# Desulfoferrodoxin and a 69-residue minibinder: what changes on the binder do

The target is desulfoferrodoxin, from Bacillota.

Target sequence: MDPKLFYQCNDCNAVLLELNGTLTQYCNHSQTLLAPNTVDATKEKHLPVLVFSDHQLQVKVGSIPHPMTTDHSILWIFVQTRNGGQYVQLTPEHPPEVFFTVESLDVIRVYAYCDVHGLWMVNNAELDYEEIVCSPEFPQGCIE

Starting design of the binder: QEIESVRINGKIYRVLRQFAYQEEPGKWIWLLRLQHPDSGEVQDYVLIKYRDPSGRTRYRLKKRRQHSQ

Folding the sequences together gives this model.
């Protein structure tokens, strides 16, 4: 299920962040939930790649660097955390990557917005982590 | 929803830090920092609690991969 963080105005294309409450007719027009990962475009250039180290998260967009031109660029990256988030705006000619100071256990999702191909997102919990086989001694596997 | 310990291959790991949230109805995520009981090694994990299509509760435990600089 996609989170309900970002909405887009149907007429002016502005992207809005819902902090608290329910968005209504904000720009005199309706808004639609901006669903991530729905545009048919190259995933290798759009899905954020996360690299964690001590108190730092490097976000790259994507595994193949996205173009960064005035006509086609990643406009911003947002890291959703336990108690909020961190937003960084990018400009043309900047590499499509940002370093964040965050605790790895606080990161929920990372978003990147392409001015042409819309919103892209990865869940920290759904990344390619090493699967652990739980002990068969517990009825539910790993938890006592 | 608080987890006190995690058993992995017969060893009971201590939970040093945890953060749990509901990803969607019927799916819960724990971000965990666990400590090995013998070596004291500290590593981060993700525990996912979900319902499979038959309605049965399932768990997946994943270990965060170390990255190289």
């Amino acid at each position: 299920m996609d989170p309900k963080l970002f909405y887009q105005c149907n007429d002016c294309n502005a992207v809005l962040l819902e902090l608290n409450g329910t968005l209504t007719q904000y720009c005199n027009h309706s808004q639609t939930l901006l669903a991530p990962n729905t545009v048919d475009a190259t995933k290798e250039k759009h899905l954020p790649v996360l690299v964690f180290s001590d108190h730092q998260l490097q976000v790259k967009v994507g595994s193949i660097p996205h173009p960064m031109t005035t006509d086609h660029s990643i406009l911003w990256i947002f890291v959703q955390t336990r108690n909020g988030g961190q937003y960084v705006q990018l400009t043309p000619e900047h590499p499509p990557e940002v370093f964040f100071t965050v605790e790895s256990l606080d990161v929920i999702r990372v978003y990147a917005y392409c001015d042409v191909h819309g919103l892209w997102m990865v869940n920290n919990a759904e990344l390619d982590y090493e699967e652990i086989v739980c002990s068969p001694e517990f009825p539910q596997g790993c938890i006592e | 929803q608080e987890i006190e310990s995690v058993r992995i291959n017969g060893k009971i790991y201590r939970v040093l830090r945890q953060f749990a949230y509901q990803e969607e109805p019927g799916k819960w995520i724990w971000l965990l920092r666990l400590q090995h009981p013998d070596s004291g090694e500290v590593q981060d994990y993700v525990l996912i609690k979900y319902r499979d299509p038959s309605g049965r509760t399932r768990y997946r435990l994943k270990k965060r991969r170390q990255h190289s600089q």

The structures and binding outcomes here are all computed, not measured, so read every one as a model's prediction and none as a laboratory result.

## 1. Mutant I12L

Q: Is the substitution I12L harmful or helpful?

A: Neither, apparently. The mutant is predicted to bind about as well as the incumbent, which is the starting design, and the incumbent stays. Residue 12 is in the binder's second strand, where Ile12 lies against the target's Glu144. Leu12 does the same. Further off, the binder's Lys62 gains a contact with the target's Glu131, while Arg17 loses a salt bridge with Glu103. Leucine and isoleucine are equally large and equally greasy, which probably explains why so little changes.

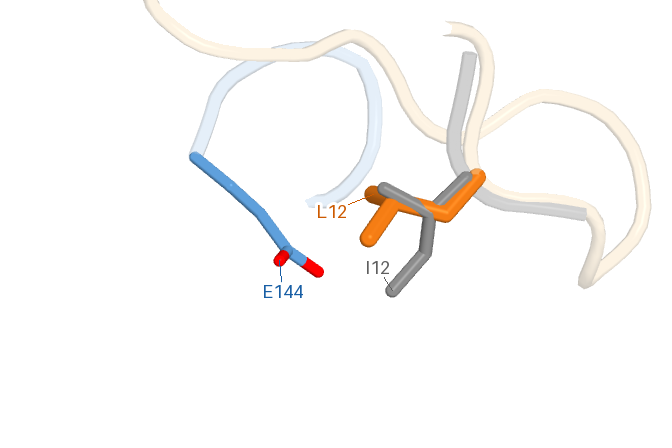
Close-up of I12L beside the target's Glu144, with the old side chain in gray, the new one in orange and the target's residues in blue. Only one of the repeated predictions is pictured each time, with dashes for its possible hydrogen bonds; some don't hold up in repeat predictions, and the text doesn't count them.

## 2. Mutant R7N, E23L, K62R

Q: If we make R7N, E23L and K62R together, do we lose affinity?

A: No, we gain it, according to the model, and this mutant becomes the incumbent. In the first strand, Arg7 touches the target's Phe138, forms a salt bridge with Glu144 and shares a backbone-to-backbone hydrogen bond with Cys142. Asn7 keeps only that last bond. In the second strand, Glu23 gives up its salt bridge with the target's Arg109. Leu23 rests on Asn123 instead, and its backbone hydrogen-bonds to Arg109. In the fifth strand, Lys62 touches Tyr129 and its side chain bonds to the backbone of Ala125. Arg62 bonds to the backbone of Tyr129 and adds a salt bridge with Glu131. Charge pairs are both lost and gained, so the contacts don't explain the improvement, and no single substitution can claim it.

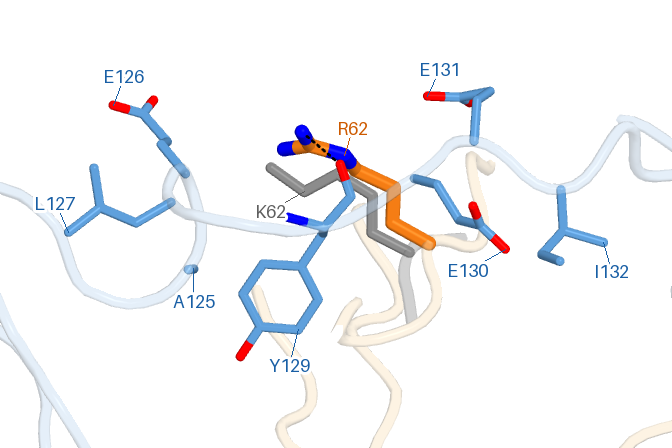
Close-up of K62R, with the target's Ala125, Tyr129 and Glu131 among the residues drawn.

## 3. Mutant G10F, L23E, E24L, Y45W

Q: Would ordering G10F, L23E, E24L and Y45W give me a better binder than I have now?

A: No, a worse binder, by prediction, so the incumbent stays. Phe10, in a loop where Gly10 touches nothing steadily, now meets the target's Ile143. Glu23 recovers the salt bridge with Arg109 but leaves Asn123. Leu24, at the end of the second strand, rests on the target's Met1, which Glu24 hardly reaches. Trp45, in the fourth strand, keeps Tyr45's contact with Ile132. Elsewhere, the binder's Lys63 loses Ile132, and Arg65 loses a backbone-to-backbone bond with Asp128. Those losses may outweigh the new contacts, though the bundle hides which substitution is to blame.

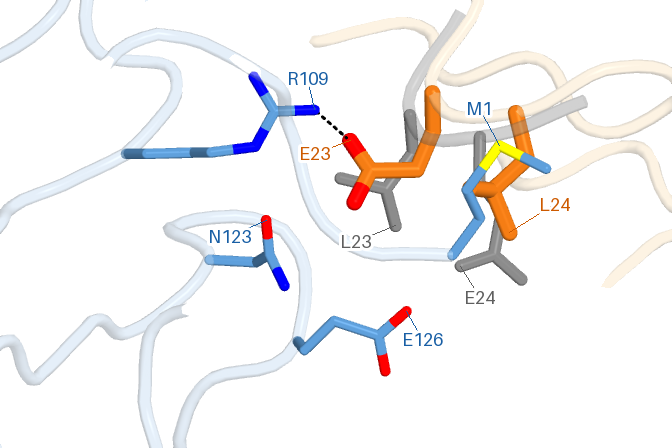
Close-up of L23E and E24L, with the target's Met1, Arg109, Asn123 and Glu126.

## 4. Mutant L23K, Y45W, Q69M

Q: Is the set L23K, Y45W and Q69M harmful or helpful?

A: Harmful, apparently, and the predicted loss is large. The incumbent stays. Lys23 still touches the target's Asn123 and gains a salt bridge with Glu126, but the backbone bond to Arg109 is gone. Trp45 again matches Tyr45's contact with Ile132, and residue 69, at the binder's very end, has no steady contact before or after. Arg62 loses its salt bridge with Glu131 and Lys63 its contact with Ile132, while Arg65 gains a salt bridge with Asp128. One possible cost is that Lys23 brings positive charge into the neighbourhood of the target's Arg109. The contacts alone don't account for so large a fall.

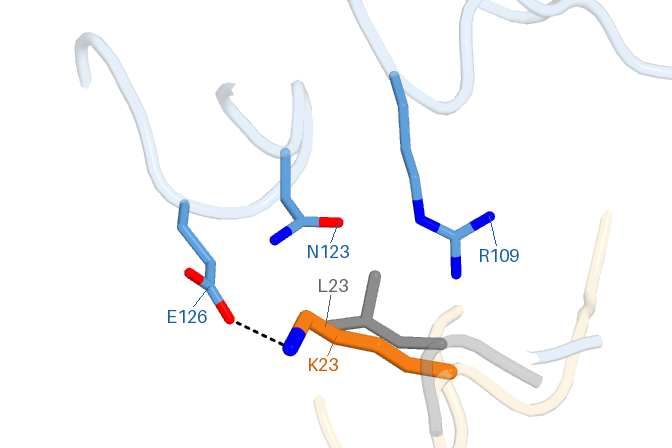
Close-up of L23K, with the target's Arg109, Asn123 and Glu126.

## 5. Mutant D44I

Q: If we make D44I, do we lose affinity?

A: Yes, predicted affinity falls, and by a lot. The incumbent stays. Asp44, in the fourth strand, hydrogen-bonds to the target's Ser104 and touches Leu105. Ile44 keeps the leucine but loses the serine. This substitution is made alone, so the fall belongs to it. The likely reason is that isoleucine's side chain has no polar group to offer a serine. There are knock-on changes too: Val6 leaves the target's Phe138, Arg65 loses its backbone bond with Asp128, and Leu23 picks up Glu126.

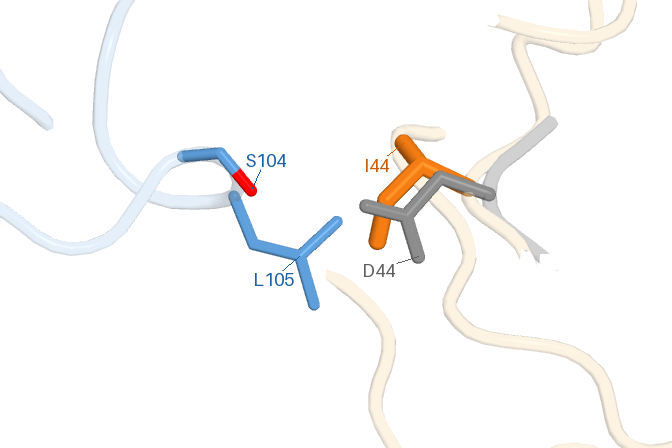
Close-up of D44I, with the target's Ser104 and Leu105.

## 6. Mutant N7V, R17K, L31T, R33E

Q: Would ordering N7V, R17K, L31T and R33E give me a better binder than I have now?

A: No, a worse binder, the model expects, and the incumbent stays. Val7 keeps the backbone-to-backbone bond with the target's Cys142. Lys17, in the second strand, still touches Leu105, as Arg17 does. In the third strand, Thr31 also keeps Leu105 and adds a side-chain hydrogen bond to its backbone. Glu33 is the one that lets go, scarcely reaching the Leu105 that Arg33 rests on. Val6 also loses Phe138. Glu33 may suffer from the acidic residues near Leu105, Glu103 and Asp106, but four substitutions arrive together and the blame can't be divided.

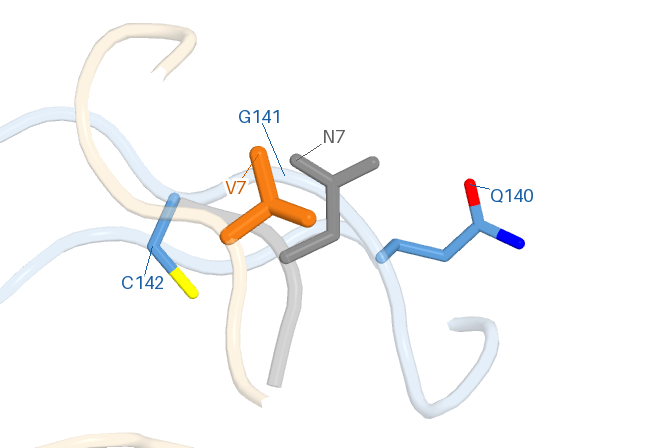
Close-up of N7V, with the target's Gln140, Gly141 and Cys142.

## 7. Mutant E24V, L31Y, R33A, L61S

Q: Is the set E24V, L31Y, R33A and L61S harmful or helpful?

A: Harmful, apparently, with a large predicted loss. The incumbent stays. The model can't place this mutant on the target reliably, so only the old contacts can be discussed. Glu24 has little to lose, since it only grazes Met1. Leu31 and Arg33 both rest on the target's Leu105. Leu61, in the fifth strand, touches Cys134 and Cys142 and shares a backbone-to-backbone bond with Ile132. Serine is small and polar, so Ser61 is probably a poor filler for leucine's place, but the other substitutions may matter as much.

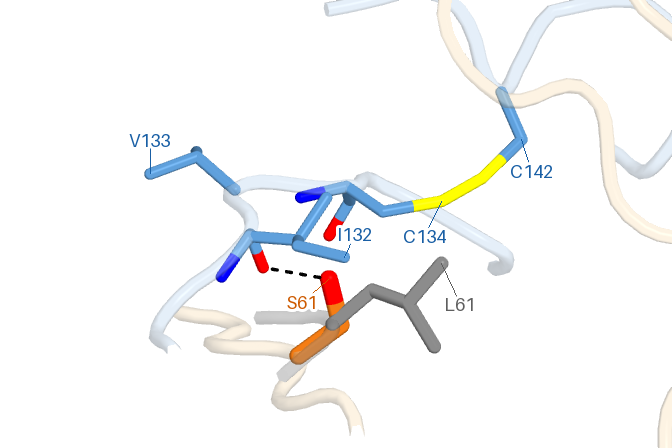
Close-up of L61S, with the target's Ile132, Val133, Cys134 and Cys142.

## 8. Mutant N7S, L23Y, Y59S, R65M

Q: If we make N7S, L23Y, Y59S and R65M, do we lose affinity?

A: Yes, affinity falls in the prediction, and the incumbent stays. Yet several contacts look richer. Ser7 keeps its backbone bond with Cys142 and adds a hydrogen bond to the target's Glu144. Tyr23 keeps the backbone bond to Arg109 and hydrogen-bonds to Asn123 and Glu126. Met65, in the loop after the last strand, holds everything Arg65 held: Asp128, Tyr129 and Glu130. Ser59, in the fifth strand, is different. It trades Tyr59's contact with Phe138 for a side-chain bond to the backbone of Gln140. Val6 and Leu47 also move from Phe138 to Ile143, and Asn9 loses a backbone bond with Cys142. Losing the large aromatic ring at 59 is a plausible cause, not an isolated one.

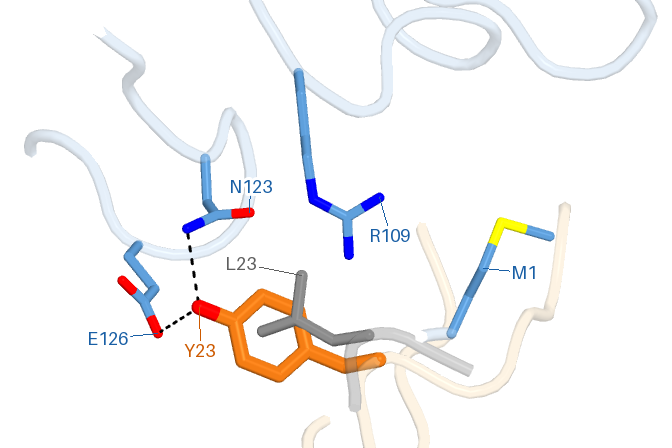
Close-up of L23Y, with the target's Met1, Arg109, Asn123 and Glu126.

## 9. Mutant K27W

Q: Would ordering K27W give me a better binder than I have now?

A: No, a worse binder, as computed, and the incumbent stays. Lys27, in the third strand, forms a salt bridge with the target's Glu126. Trp27 makes no steady contact with the target at all. The substitution stands alone, so the result is its own. The probable reason is charge: tryptophan is big, but it has no positive charge to pair with the glutamate.

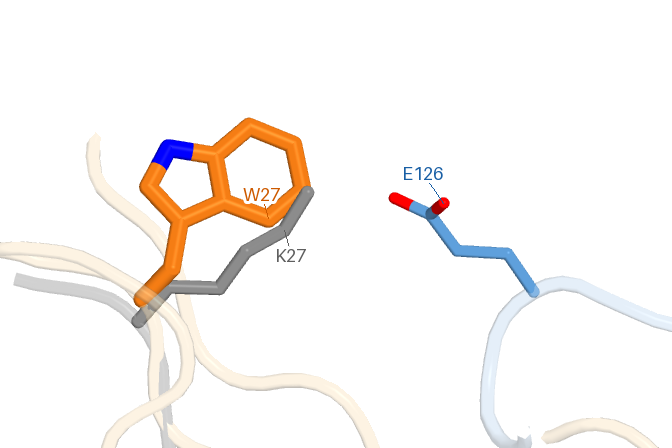
Close-up of K27W, with the target's Glu126.

## 10. Mutant F19K, E24F, L31F, R65H

Q: Is the set F19K, E24F, L31F and R65H harmful or helpful?

A: Harmful, apparently, and again the predicted loss is large. The incumbent stays. No dependable placement comes out of the model, so the new contacts are unknown. Before the change, Phe19, in the second strand, lies against the target's Arg82, Asp106 and Ile108. Leu31 rests on Leu105, Arg65 touches Asp128, Tyr129 and Glu130, and Glu24 barely meets Met1. Lys19 would swap an aromatic ring for a positive charge close to Arg82, which may well hurt, but the bundle doesn't prove it.

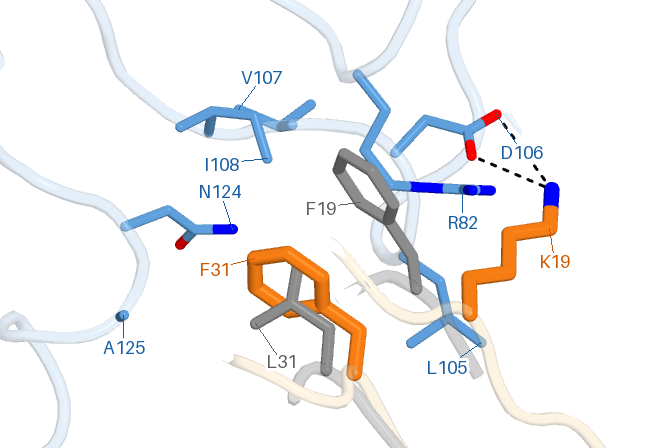
Close-up of F19K and L31F, with the target's Arg82, Leu105, Asp106 and Ile108 among the residues drawn.

## 11. Mutant W30Y, L34M, R62K, R64Q

Q: If we make W30Y, L34M, R62K and R64Q, do we lose affinity?

A: No, we gain it, the model predicts, and this mutant is the new incumbent. Residues 30 and 34, in the third strand, have no steady contact with the target before or after. Lys62, the starting residue restored, gives up Arg62's salt bridge with Glu131. Its side chain now bonds to the backbones of Ala125 and Leu127, and it still touches Tyr129. Gln64, in the loop after the last strand, keeps Arg64's contact with Tyr129 and adds Phe52. The whole binder also shifts: Leu23 reaches Glu126 and Tyr59 reaches Ile143, while Val6 and Leu47 leave Phe138 and Asn9 loses its backbone bond with Cys142. Lysine's new bonds may repay the lost charge pair, but the credit remains shared.

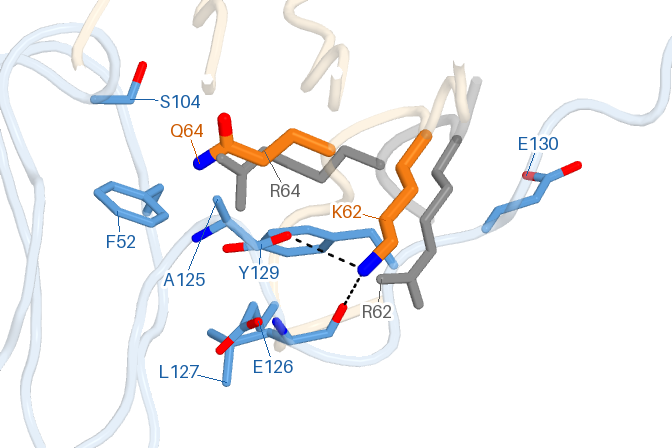
Close-up of R62K and R64Q, with the target's Phe52, Ala125, Leu127 and Tyr129 among the residues drawn.

## 12. Mutant I8F, K62L, K63F, R65K

Q: Would ordering I8F, K62L, K63F and R65K give me a better binder than I have now?

A: No, a much worse binder, by prediction, and the incumbent stays. Once more the model finds no trustworthy placement. In the incumbent, Ile8, in the first strand, only grazes the target's Ile132, and Arg65 has no steady contact. Lys62 holds the backbones of Ala125 and Leu127. Its neighbour Lys63 touches Ile132 and shares a backbone-to-backbone bond with Glu130. Leu62 can't form side-chain hydrogen bonds, which is one likely cost among several.

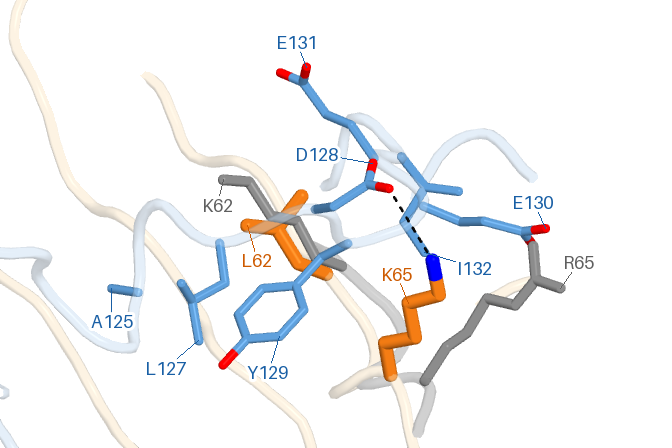
Close-up of K62L and R65K, with the target's Ala125, Leu127, Asp128 and Tyr129 among the residues drawn.

## 13. Mutant N7R, L23E, Q64R

Q: Is the set N7R, L23E and Q64R, which restores three starting residues, harmful or helpful?

A: Harmful, apparently, in the model's estimate, so the incumbent stays. Arg7 regains Phe138 and the salt bridge with the target's Glu144. Glu23 regains its salt bridge with Arg109 but now sits near Glu126, a like charge. Arg64 keeps Phe52 and Tyr129 and hydrogen-bonds to Ser104 and Tyr129. Arg33 and Arg65 gain polar contacts as well, with Ser104 and Asp128. Against all this, Lys62 loses its bonds to the backbones of Ala125 and Leu127. That loss, with the repulsion at Glu126, may explain the result.

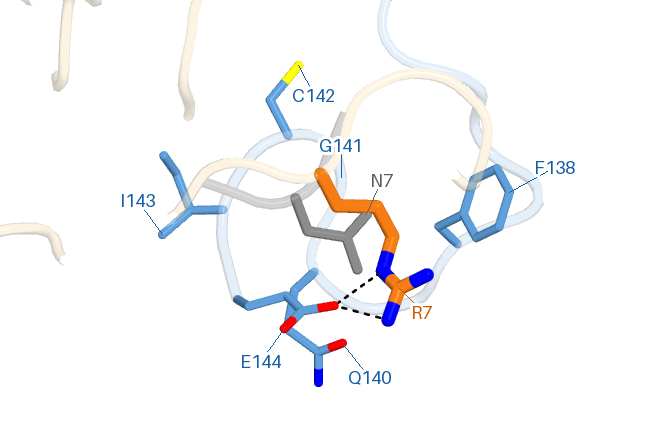
Close-up of N7R, with the target's Phe138, Cys142 and Glu144 among the residues drawn.

## 14. Mutant L23I, L32M, R33Y, R60E

Q: If we make L23I, L32M, R33Y and R60E, do we lose affinity?

A: Yes, predicted affinity falls, and the incumbent stays. Ile23 keeps Asn123 and Glu126 and adds a backbone bond to the target's Arg109. Met32, like Leu32, barely meets Leu105. Tyr33 keeps Leu105 and adds hydrogen bonds to Ser104 and to Leu105's backbone. Glu60, in the fifth strand, replaces Arg60's salt bridge with Glu131 by two like charges. The binder shifts too, and Lys62 loses Ala125, Tyr59 loses Ile143 and Asp44 loses Leu105, while Ile3 and Val6 gain Phe138. The reversed charge at 60 is the clearest suspect, though not a proven one.

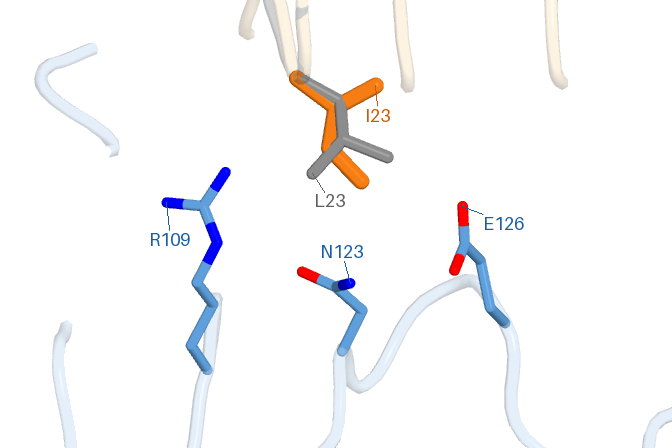
Close-up of L23I, with the target's Arg109, Asn123 and Glu126.

## 15. Mutant N7R, L23E, Q64R, Q66S

Q: Would ordering N7R, L23E and Q64R again, now with Q66S, give me a better binder than I have now?

A: No, a worse binder, the prediction says, and the incumbent stays. This time Arg7 shows only the backbone bond with Cys142, without the salt bridge to the target's Glu144. Glu23 pairs with Arg109, and Arg64 keeps Phe52 and Tyr129, with a hydrogen bond to the tyrosine. Residue 66, in the same loop, has no steady contact as glutamine or as serine. Asn9 gains a backbone bond with Cys142, and Lys62 loses the one to Leu127's backbone. Weaker anchoring by Lys62 is again a possible reason.

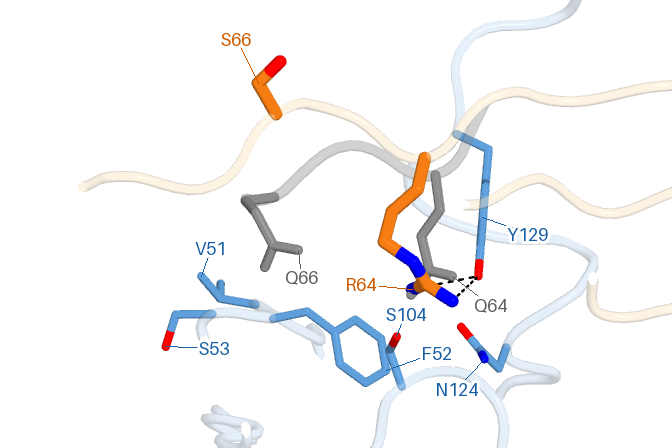
Close-up of Q64R and Q66S, with the target's Phe52, Ser104 and Tyr129 among the residues drawn.

## 16. Mutant Q64I

Q: Is the substitution Q64I harmful or helpful?

A: Helpful, apparently: the model predicts better binding, and this mutant becomes the incumbent. Ile64 keeps Gln64's contacts with the target's Phe52 and Tyr129 and adds Ser104. Around it, Asn7 gains a hydrogen bond to Glu144, Asn9 a backbone bond with Cys134, and Arg33 a salt bridge with Glu103, while Asp44 leaves Leu105 alone. The substitution is made singly, so the gain is its own. A greasy side chain probably suits the two aromatic rings better than a polar one.

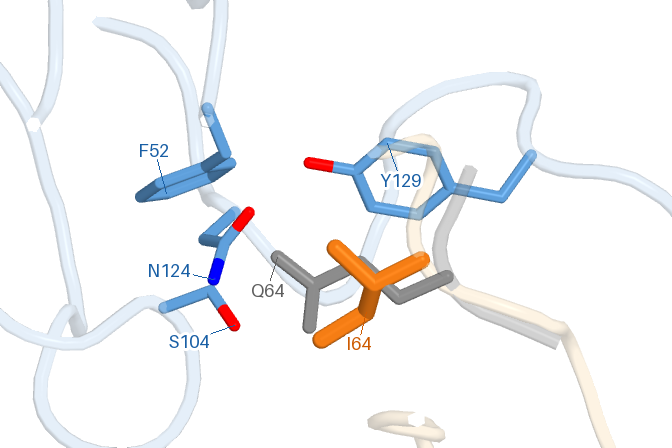
Close-up of Q64I, with the target's Phe52, Ser104, Asn124 and Tyr129.

## The best design

The last incumbent is the best design overall, and it is predicted to bind far better than the starting one. It differs from the start by R7N, E23L, W30Y, L34M and R64I.

Final design: QEIESVNINGKIYRVLRQFAYQLEPGKWIYLLRMQHPDSGEVQDYVLIKYRDPSGRTRYRLKKIRQHSQ

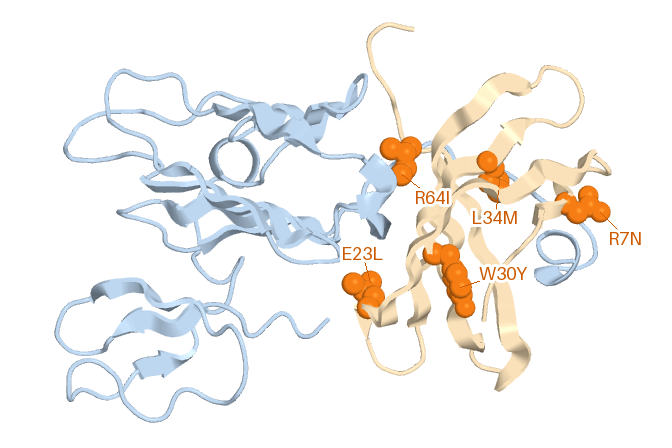
The whole final complex, with the target in pale blue, the binder in pale orange and the side chains that differ from the start as orange spheres.

## What this target wants from a binder

The firmest lessons come from substitutions made alone. The predictions favor a lysine at 27, facing the target's Glu126, an aspartate at 44, facing Ser104, and a greasy isoleucine at 64, against Phe52 and Tyr129. At 12, isoleucine and leucine serve equally well.

The rest is less certain, because the substitutions came in groups. Positive side chains look right at 33, 60 and 62, near the target's Glu103, Glu131 and the backbone of residues 125 to 127. Large greasy or aromatic ones look right at 19, 31, 59 and 61. At 23, leucine sits in every improved design, while glutamate, lysine, tyrosine and isoleucine each appear in a mutant that falls behind. At 7, asparagine is kept, and a salt bridge with Glu144 doesn't rescue arginine.

What should be avoided? The predictions advise against removing the charge at 27 or the polar group at 44. They also give reason for caution about placing acids beside Glu131 or Glu126, and about changing several contact residues at once. A new contact is not by itself a gain: several mutants here pick up hydrogen bonds or salt bridges and are still predicted to bind worse.